Fitting an antibody to a hydrophobic surface of ribonuclease VapC

A site made largely of leucines, alanines, prolines and aromatic rings offers few charged or polar side chains to guide a partner into place. A binder has to cover the nonpolar surface while accommodating the backbone and the polar groups scattered across it. The helices and loops at this site on ribonuclease VapC, from Phyllobacteriaceae, posed that problem for an antibody Fv. Every structure and outcome described here was computed, and none was measured.

Target sequence: MTAYLFDTSVLSATAPGKPPLPPNAAAWLLQQTGNLFVPAFALHELRRGIAKLDRSGATAKALTLMAWLQGITTDYSAEILPIDAAVALEAGLMEDAATAAGSHPGLADILIAATAKANSLTLLTGNLRHFQPLGVPCLNPLTL

Starting heavy and light variable domains: VH: EVQLVESGGGLVQPGGSLRLSCAASGFTRLIYLESWVRQAPGKGLEWVSVILFGAGTNYADSVKGRFTISRHNSKNTLYLQMNSLRAEDTAVYYCARSDNVSSVWGQGTTVTVSS VL: DIVMTQSPSFLSASVGDRVTITCRASQGIDNFLAWYQQKPGKAPKLLIYAASYLQSGVPSRFSGSGSGTEFTLTISSLQPEDFATYYCQQLYDLFRLTFGQGTKLEIK

Structure prediction before any mutation:
Amino acid sequence: MTAYLFDTSVLSATAPGKPPLPPNAAAWLLQQTGNLFVPAFALHELRRGIAKLDRSGATAKALTLMAWLQGITTDYSAEILPIDAAVALEAGLMEDAATAAGSHPGLADILIAATAKANSLTLLTGNLRHFQPLGVPCLNPLTL
Amino acid sequence: EVQLVESGGGLVQPGGSLRLSCAASGFTRLIYLESWVRQAPGKGLEWVSVILFGAGTNYADSVKGRFTISRHNSKNTLYLQMNSLRAEDTAVYYCARSDNVSSVWGQGTTVTVSS
Amino acid sequence: DIVMTQSPSFLSASVGDRVTITCRASQGIDNFLAWYQQKPGKAPKLLIYAASYLQSGVPSRFSGSGSGTEFTLTISSLQPEDFATYYCQQLYDLFRLTFGQGTKLEIK
């Protein structure tokens, strides 16, 4: 039984105003319902982007996206995974290993990858290159 | 929680057209499908059409080419355009919003195709 | 199309009986199967999702089992309010969401 963690790229691909998902991607994701998890840090990134839109005057778009984000927090309330001690410890190890290998991934990618690893989840990302140096199982559902 | 309300049913002559609406209220799940399901008097449930979230559509063979499923993004409303109606299309039509772990249905709207 | 075949089409039983309804798929559908209850004049109500998981608010006397091609809905101790028609639906082929023909359950 494989369980999956959204990164922000795949989660945001479902936002209002985005191009339709490819049909095979939509069908596959729908069949994974019940085994899909959301990292708390993806909510941070989404909320930050919405706040920027509102501040820059795109107020109607920001309101639409806030309703969408609120739907995520309601519908996935049990599947939102925190940055707890286990995740934080894994993130520290990952950051050091990446530095030792000459890679400098951002803290956001490290925290999301550590959330996946600490919870034994496969990461769903459109940015496979960003996560390969961090050594977690990854899948791009948008290219199925 | 999502609530679904169908409308647009009625009496229509063979060869006529109707458009059914399904108004959704409340917040929805992130990934879901929307469908139309019909039930002729005294008969079982028959799947009619589907639209996958952000993706393509499909139809039962009995309605393909005559019915069109669509959505209005800003109204959170699902439609079924029914053309070239036949007596065998007489049924209660339900809209449903589903994913792998949930299914929410409207109350149904009645379509009667009769001379 | 994935053909869903229910048996029996009609079932008559007494209050307190254990009742089993079966659903067979024409090809493997993993656990992508739902069971619905429909009372006269009402919309169908989801009972069981993913073959075996009980929907919130559904009494624990209902249970589902099976995978692949054969599935069962069981009512462990039939109650008078369980008079209804029961349907299975496959959600394996999401572009053609076929239903079983239904099982009408009558209480003696």

Numbering runs sequentially along each chain and follows no antibody scheme. Binder residues are marked heavy or light. Each trial was compared with the parent sequence, the best design up to that point.

In the starting model, heavy Leu30 of CDR-H1 lay against target Phe6, Leu11, Trp68, Ile72 and Tyr76. Heavy Ile31, heavy Leu33 and CDR-H2 covered target Thr14 and parts of the stretch from Leu21 to Leu30. CDR-H3 gathered around target Thr33, and the light chain met target Ala27, Leu30 and Gln31.

The first trial changed heavy Asn100 to Leu in CDR-H3, and in this variant the predicted interaction with the target was strengthened. The asparagine had rested against target Thr33 and hydrogen-bonded to its backbone, whereas the leucine lay against target Leu30 and Gln31. Heavy Asp99 gained a hydrogen bond from its backbone to target Thr33, and heavy Phe53 reached target Leu29, although CDR-H1 lost contact with target Gly71 and Ile72. Covering nonpolar helix surface was probably worth more than the asparagine's bond, especially with a neighbour still engaging target Thr33. Heavy Leu100 was carried forward.

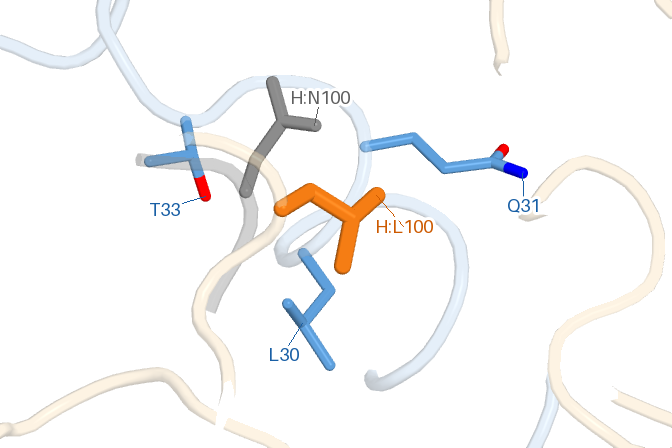
Heavy Asn100 to Leu, with the old side chain in gray, the new one in orange, and target Leu30, Gln31 and Thr33 in blue. These views use one predicted model apiece and draw its polar contacts as dashes; the text follows the consensus of the predictions, so the two can differ.

Next door, heavy Asp99 was changed to Gln, and the predicted effect was much weaker binding. The aspartate had nestled against target Thr33 while hydrogen-bonding to it through its own backbone. Glutamine is longer and uncharged, but the variant could not be placed reliably on the target, so no contacts were available to explain the loss. The parent sequence was retained.

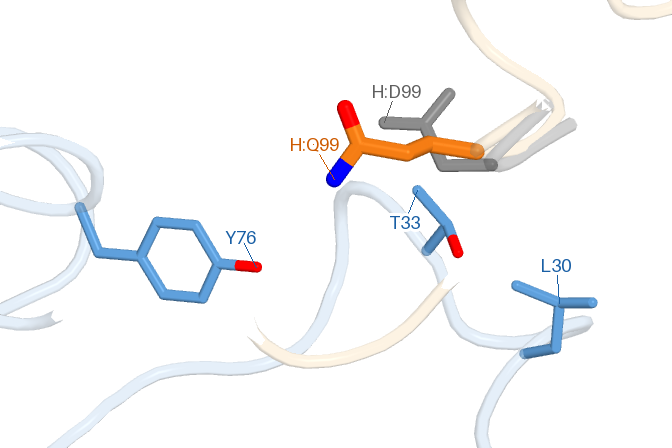
Heavy Asp99 to Gln, shown with target Leu30, Thr33 and Tyr76.

With heavy Gly56 changed to Ser in CDR-H2, the binder was predicted to hold the target more firmly. Glycine had only grazed target Pro23, while serine settled against it. Heavy Leu52 and Phe53 also reached target Leu30, and heavy Arg29 formed a hydrogen bond to the backbone of target Asp75. A small side chain may have filled spare room beside the proline ring and steadied the CDR. Heavy Ser56 joined the parent sequence.

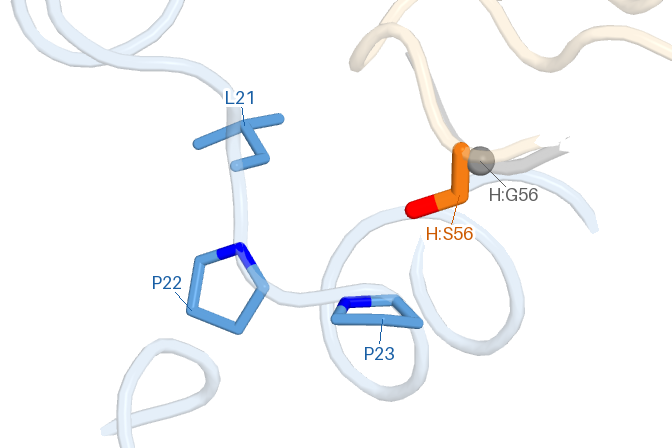
Heavy Gly56 to Ser beside target Leu21, Pro22 and Pro23.

In the heavy Phe53 to Leu variant, also in CDR-H2, the modelled interaction was weakened. The ring had spanned target Thr14, Leu21, Ala26, Leu29 and Leu30, of which leucine reached only Leu21 and Ala26. Heavy Leu52 came away from target Leu30, and backbone hydrogen bonds from heavy Gly54 to target Leu21 and from light Leu91 to target Gln31 were lost. Both side chains are hydrophobic, so the breadth of the ring was probably what mattered. Heavy Phe53 stayed.

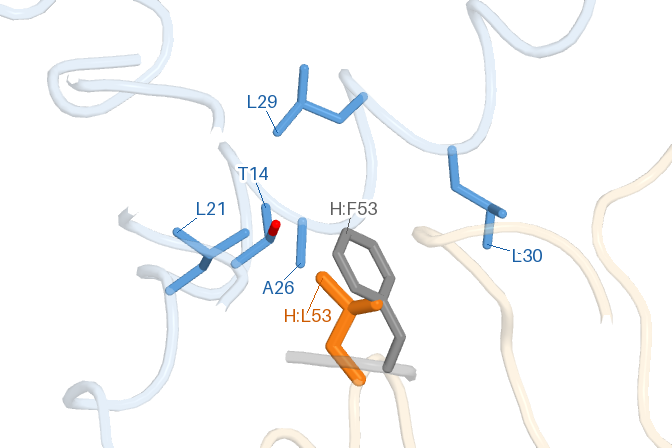
Heavy Phe53 to Leu among target Thr14, Leu21, Ala26, Leu29 and Leu30.

The predicted effect of light Phe95 to Gly, in CDR-L3, was much weaker binding. Phenylalanine had covered target Pro23 and Ala27, and glycine made no lasting contact. Heavy Leu52 again lost target Leu30, and light Leu91 lost its bond to target Gln31. Removing the ring plausibly uncovered nonpolar surface and loosened the surrounding loop. The mutation was discarded.

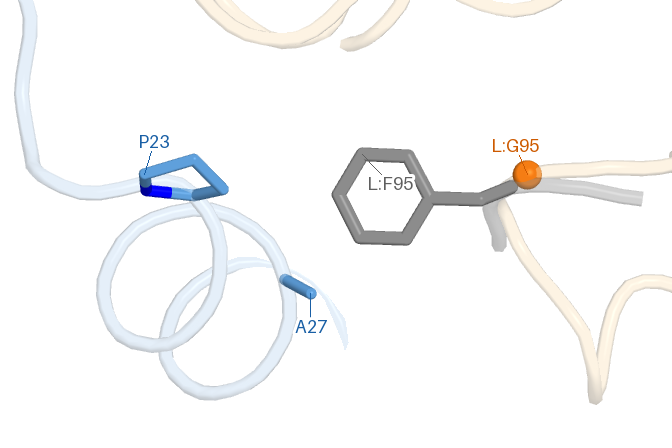
Light Phe95 to Gly, with target Pro23 and Ala27.

With heavy Gly54 changed to Asn in CDR-H2, the binder held the target more firmly in the prediction. Glycine had made a backbone-to-backbone hydrogen bond with target Leu21. Asparagine also bonded to that backbone and added close contact with target Leu21 and Ala26, although light Phe95 slipped off target Ala27. A loop can expose backbone polar groups even where its side chains are oily, which may be why a small amide suited this spot. Heavy Asn54 was carried forward.

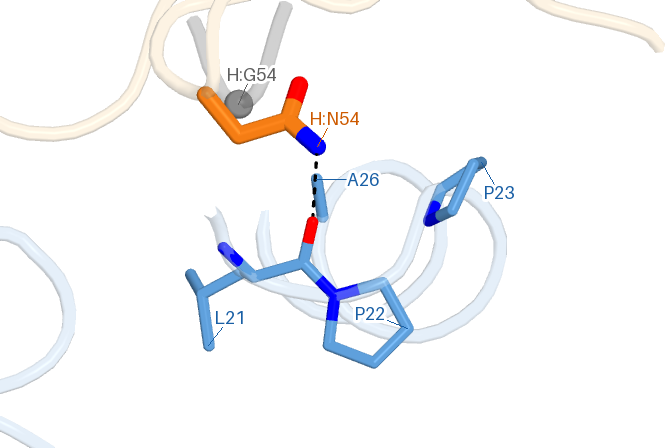
Heavy Gly54 to Asn near target Leu21, Pro22, Pro23 and Ala26.

In the heavy Asp99 to Asn variant, the computed interaction was essentially preserved. Asparagine, nearly the same shape as aspartate, kept both the backbone hydrogen bond and the fit against target Thr33. The negative charge therefore seemed dispensable. With no clear gain, the parent sequence kept its aspartate.

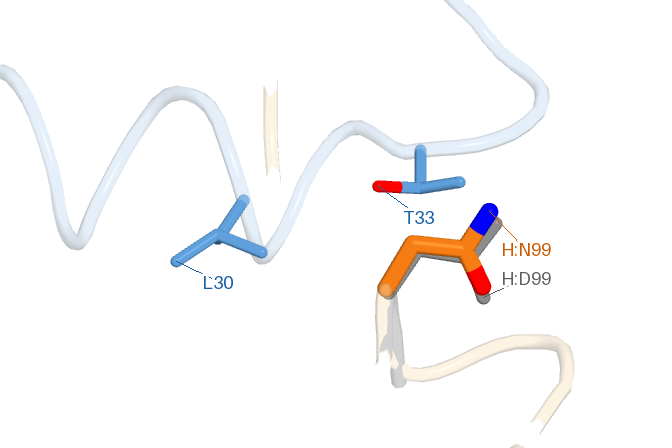
Heavy Asp99 to Asn, with target Leu30 and Thr33.

Changing heavy Arg29 to Gln in CDR-H1 was predicted to leave binding about as strong as before. In this parent, arginine leaned on target Tyr76 and formed a salt bridge with target Glu79. Glutamine merely brushed target Asp75, but heavy Thr28 gained contact with target Thr74. That contact may have compensated, or the salt bridge may have been worth little, as is common where water competes for the charges. The parent sequence was unchanged.

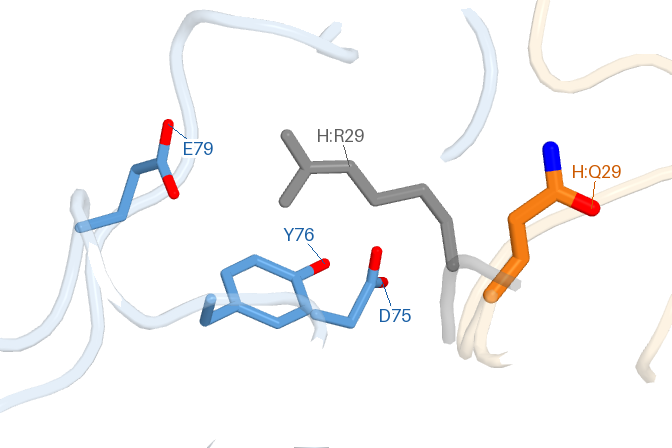
Heavy Arg29 to Gln near target Asp75, Tyr76 and Glu79.

With heavy Asp99 changed to Glu, the binder was expected to hold the target far less firmly. The backbone hydrogen bond to target Thr33 survived, but the snug contact with that residue disappeared, as did the bond from light Leu91 to target Gln31. Glutamate and glutamine had now both fared badly where aspartate and asparagine were interchangeable. The comparison suggested that an extra methylene did not fit, whatever the charge. The mutation was dropped.

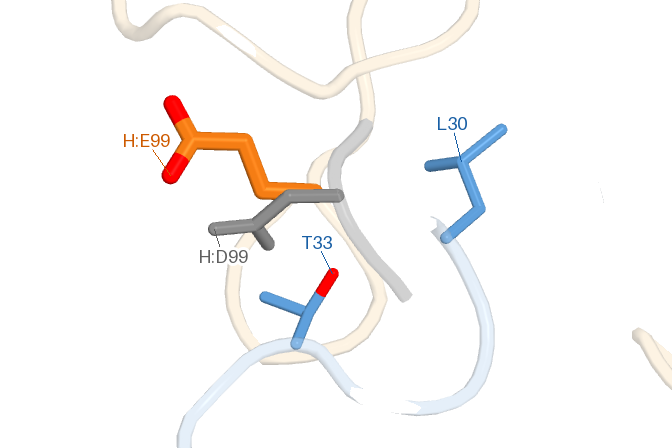
Heavy Asp99 to Glu beside target Leu30 and Thr33.

The next trial combined heavy Ile31 to Tyr and heavy Leu33 to Asn in CDR-H1 with light Phe95 to Leu, and the predicted interaction was greatly weakened. In the parent, heavy Ile31 touched target Leu29 and Leu30, heavy Leu33 touched target Leu30, and light Phe95 covered target Pro23. No dependable binding arrangement emerged for the variant. Bringing bulkier or more polar groups up to the target's leucines may have been costly, but no single mutation could be blamed. None was kept.

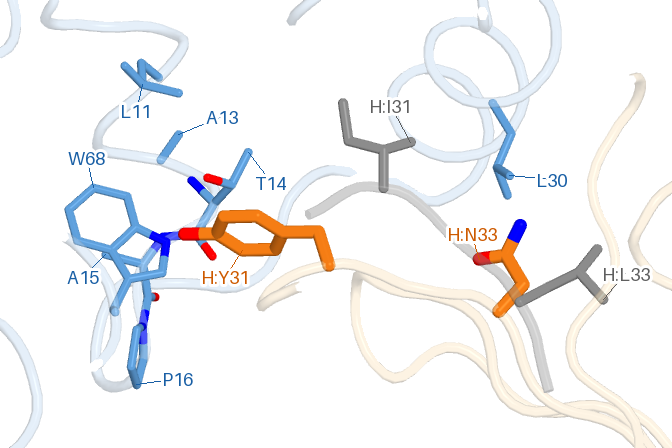
Heavy Ile31 to Tyr and heavy Leu33 to Asn, with the variant laid onto the parent's pose near target residues including Leu11, Thr14, Leu30 and Trp68.

Heavy Arg29 to Gln, heavy Leu30 to Ile and heavy Asp99 to Asn were then made together, and the predicted effect was stronger binding. Heavy Leu30 had contacted target Thr14, Trp68 and Tyr76, with a hydrogen bond from its backbone to Tyr76. Isoleucine gave up that bond and target Thr14, and lay along the target helix at Trp68, Gly71, Ile72 and Tyr76. Heavy Gln29 again lacked the salt bridge, heavy Thr28 gained target Thr74, and heavy Asn99 kept its contacts with target Thr33. Since the other two mutations had each been neutral alone, isoleucine's different branching was a plausible source of the gain, although it was not tested separately and a joint effect remained possible. All three entered the parent sequence.

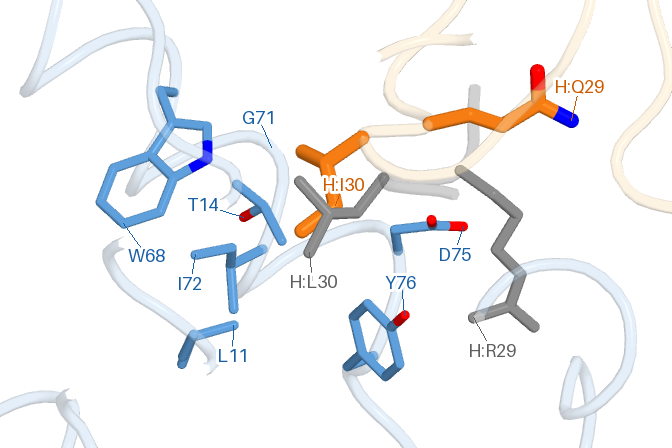
Heavy Leu30 to Ile and heavy Arg29 to Gln, with target residues including Trp68, Gly71, Ile72, Asp75 and Tyr76.

With light Leu91 changed to Ser in CDR-L3, the modelled binder held the target about as firmly. Both residues hydrogen-bonded to target Gln31 through their backbone, which probably explained why such different side chains served equally. Light Leu91 was retained.

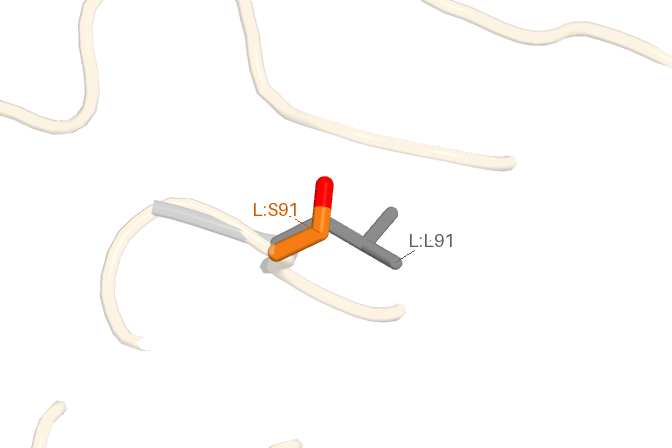
Light Leu91 to Ser, with no target residue close enough to be drawn.

In the variant combining heavy Gln29 to Arg, heavy Asn54 to Gly and light Phe32 to Arg, the computed interaction was weakened. Heavy Arg29 recovered its salt bridge with target Glu79 and both touched and hydrogen-bonded to target Asp75, but heavy Thr28 lost target Thr74, and heavy Ile30 lost target Trp68 and Gly71. Heavy Gly54 bonded to the backbone of target Leu21 without the asparagine's packing. In CDR-L1, light Arg32 met target Gln31 as phenylalanine had, and light Leu94 reached it too. The added polar contacts apparently did not repay the lost packing, though the mutations' shares could not be separated. The parent sequence stood.

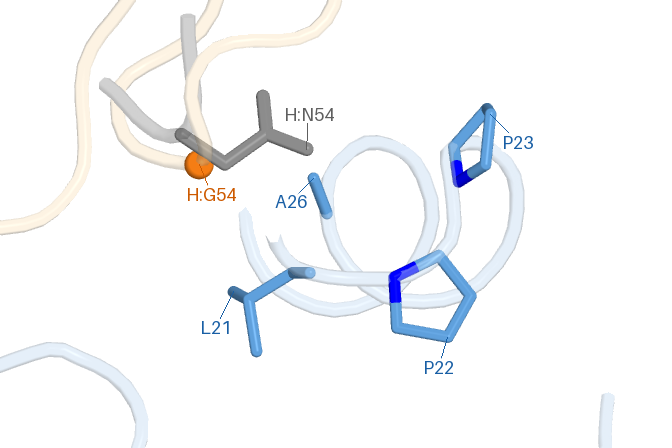
Heavy Asn54 to Gly beside target Leu21, Pro22, Pro23 and Ala26.

For heavy Thr28 to Ser, light Phe32 to Gln and light Leu94 to Ile together, the predicted effect was weaker binding. Heavy Ser28 still touched target Thr74, and light Ile94 kept target Ala27 and Leu30 while adding Gln31. Light Gln32, however, had no stable contact where the ring had lain against target Gln31, and light Leu91 lost its bond to that residue. A poorer fit around target Gln31 was one possible cause, but the trial isolated no mutation. All three were set aside.

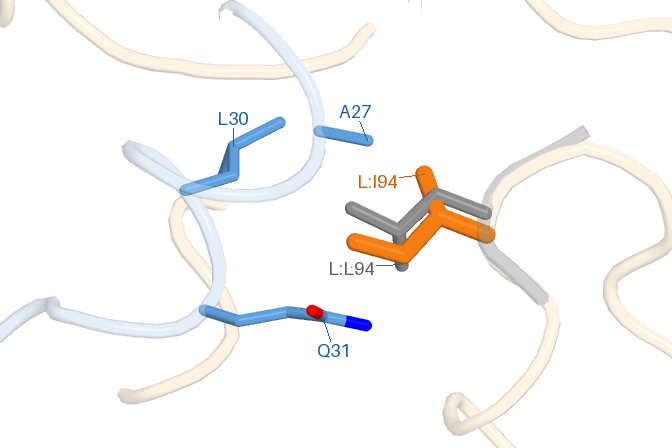
Light Leu94 to Ile, with target Ala27, Leu30 and Gln31.

With heavy Ile30 changed to Phe, the binder was predicted to hold the target less firmly. The ring kept target Ile72 and Tyr76 and reached Phe6, Leu11 and Thr14, but it left Trp68 and Gly71, while heavy Thr28 came off target Thr74. Reaching more hydrophobic residues seemed to matter less than seating CDR-H1 along that helix. Heavy Ile30 stayed.

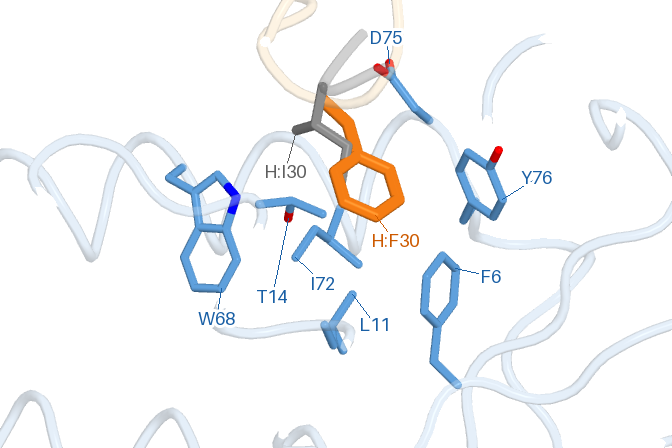
Heavy Ile30 to Phe among target residues including Phe6, Leu11, Thr14, Trp68, Ile72 and Tyr76.

In the heavy Ile30 to Trp variant, the modelled interaction was greatly weakened. Where isoleucine had fitted against the helix, tryptophan found no consistent contact. The binder shifted on the target, and heavy Ile31 lost target Leu29. The indole was probably too large for the space, in keeping with the milder penalty for phenylalanine. It was not carried forward.

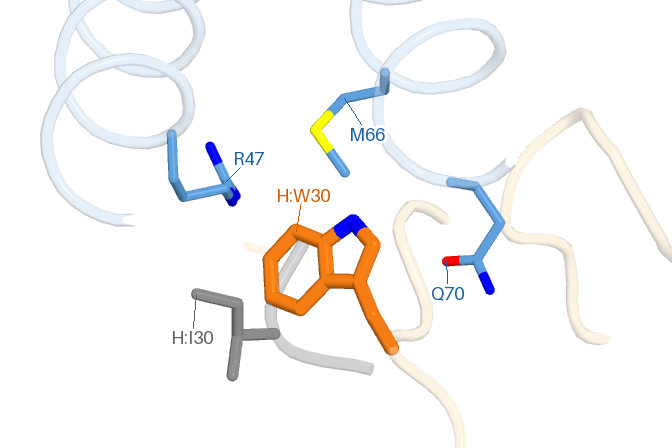
Heavy Ile30 to Trp, with the parent binder laid onto the variant's pose and target Arg47, Met66 and Gln70 drawn.

The expected effect of heavy Val101 to Ile, in CDR-H3, was binding neither clearly stronger nor weaker. Both side chains rested on target Thr33, so the added carbon found no new partner, and heavy Ile30 lost touch with target Gly71 at no evident cost. Heavy Val101 was kept.

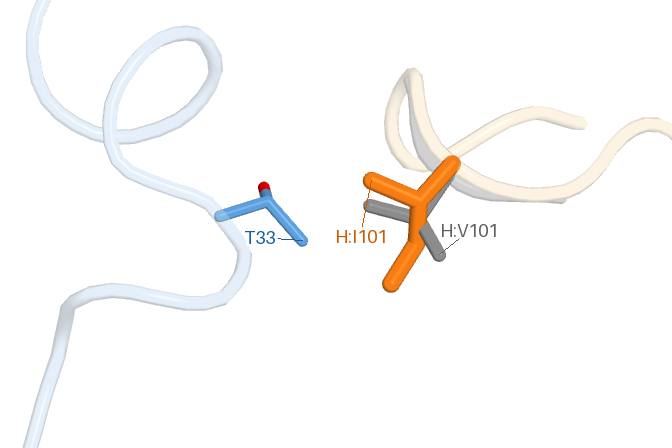
Heavy Val101 to Ile beside target Thr33.

The best design overall carried heavy Arg29 to Gln, Leu30 to Ile, Gly54 to Asn, Gly56 to Ser, Asp99 to Asn and Asn100 to Leu, with the light chain unchanged. It was predicted to bind far better than the starting design, and its interface was modelled with confidence.

Final sequences: VH: EVQLVESGGGLVQPGGSLRLSCAASGFTQIIYLESWVRQAPGKGLEWVSVILFNASTNYADSVKGRFTISRHNSKNTLYLQMNSLRAEDTAVYYCARSNLVSSVWGQGTTVTVSS VL: DIVMTQSPSFLSASVGDRVTITCRASQGIDNFLAWYQQKPGKAPKLLIYAASYLQSGVPSRFSGSGSGTEFTLTISSLQPEDFATYYCQQLYDLFRLTFGQGTKLEIK

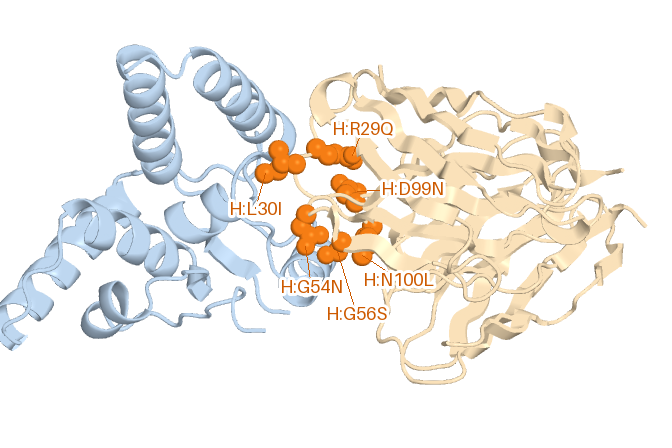
The whole final complex, with the target in pale blue, the binder in pale orange and the side chains that differ from the start as orange spheres.

The predictions favored a binder that covered this target with hydrophobic side chains of well-matched size. That meant isoleucine at heavy 30 against target Trp68, Gly71, Ile72 and Tyr76, a broad aromatic ring at heavy 53 over target Leu21, Leu29 and Leu30, and leucine at heavy 100 beside target Leu30 and Gln31. Heavy Ile31, Leu33 and Leu52 and light Leu94 and Phe95 completed the nonpolar cover. At the target loop from Leu21 to Pro23, asparagine at heavy 54 and serine at heavy 56 were preferred to glycine. Near target Thr33, heavy 99 called for a short aspartate or asparagine, while heavy 101 accepted valine or isoleucine. Target Gln31 was held by light Phe32 and the CDR-L3 backbone, and the salt bridge from heavy 29 was dispensable.

The predictions disfavored aromatic bulk at heavy 30, a longer side chain at heavy 99, shrinking heavy 53 to leucine and stripping the side chain from light 95. Less certainly, because those mutations came in groups, they also argued against polar replacements at heavy 31, heavy 33 and light 32.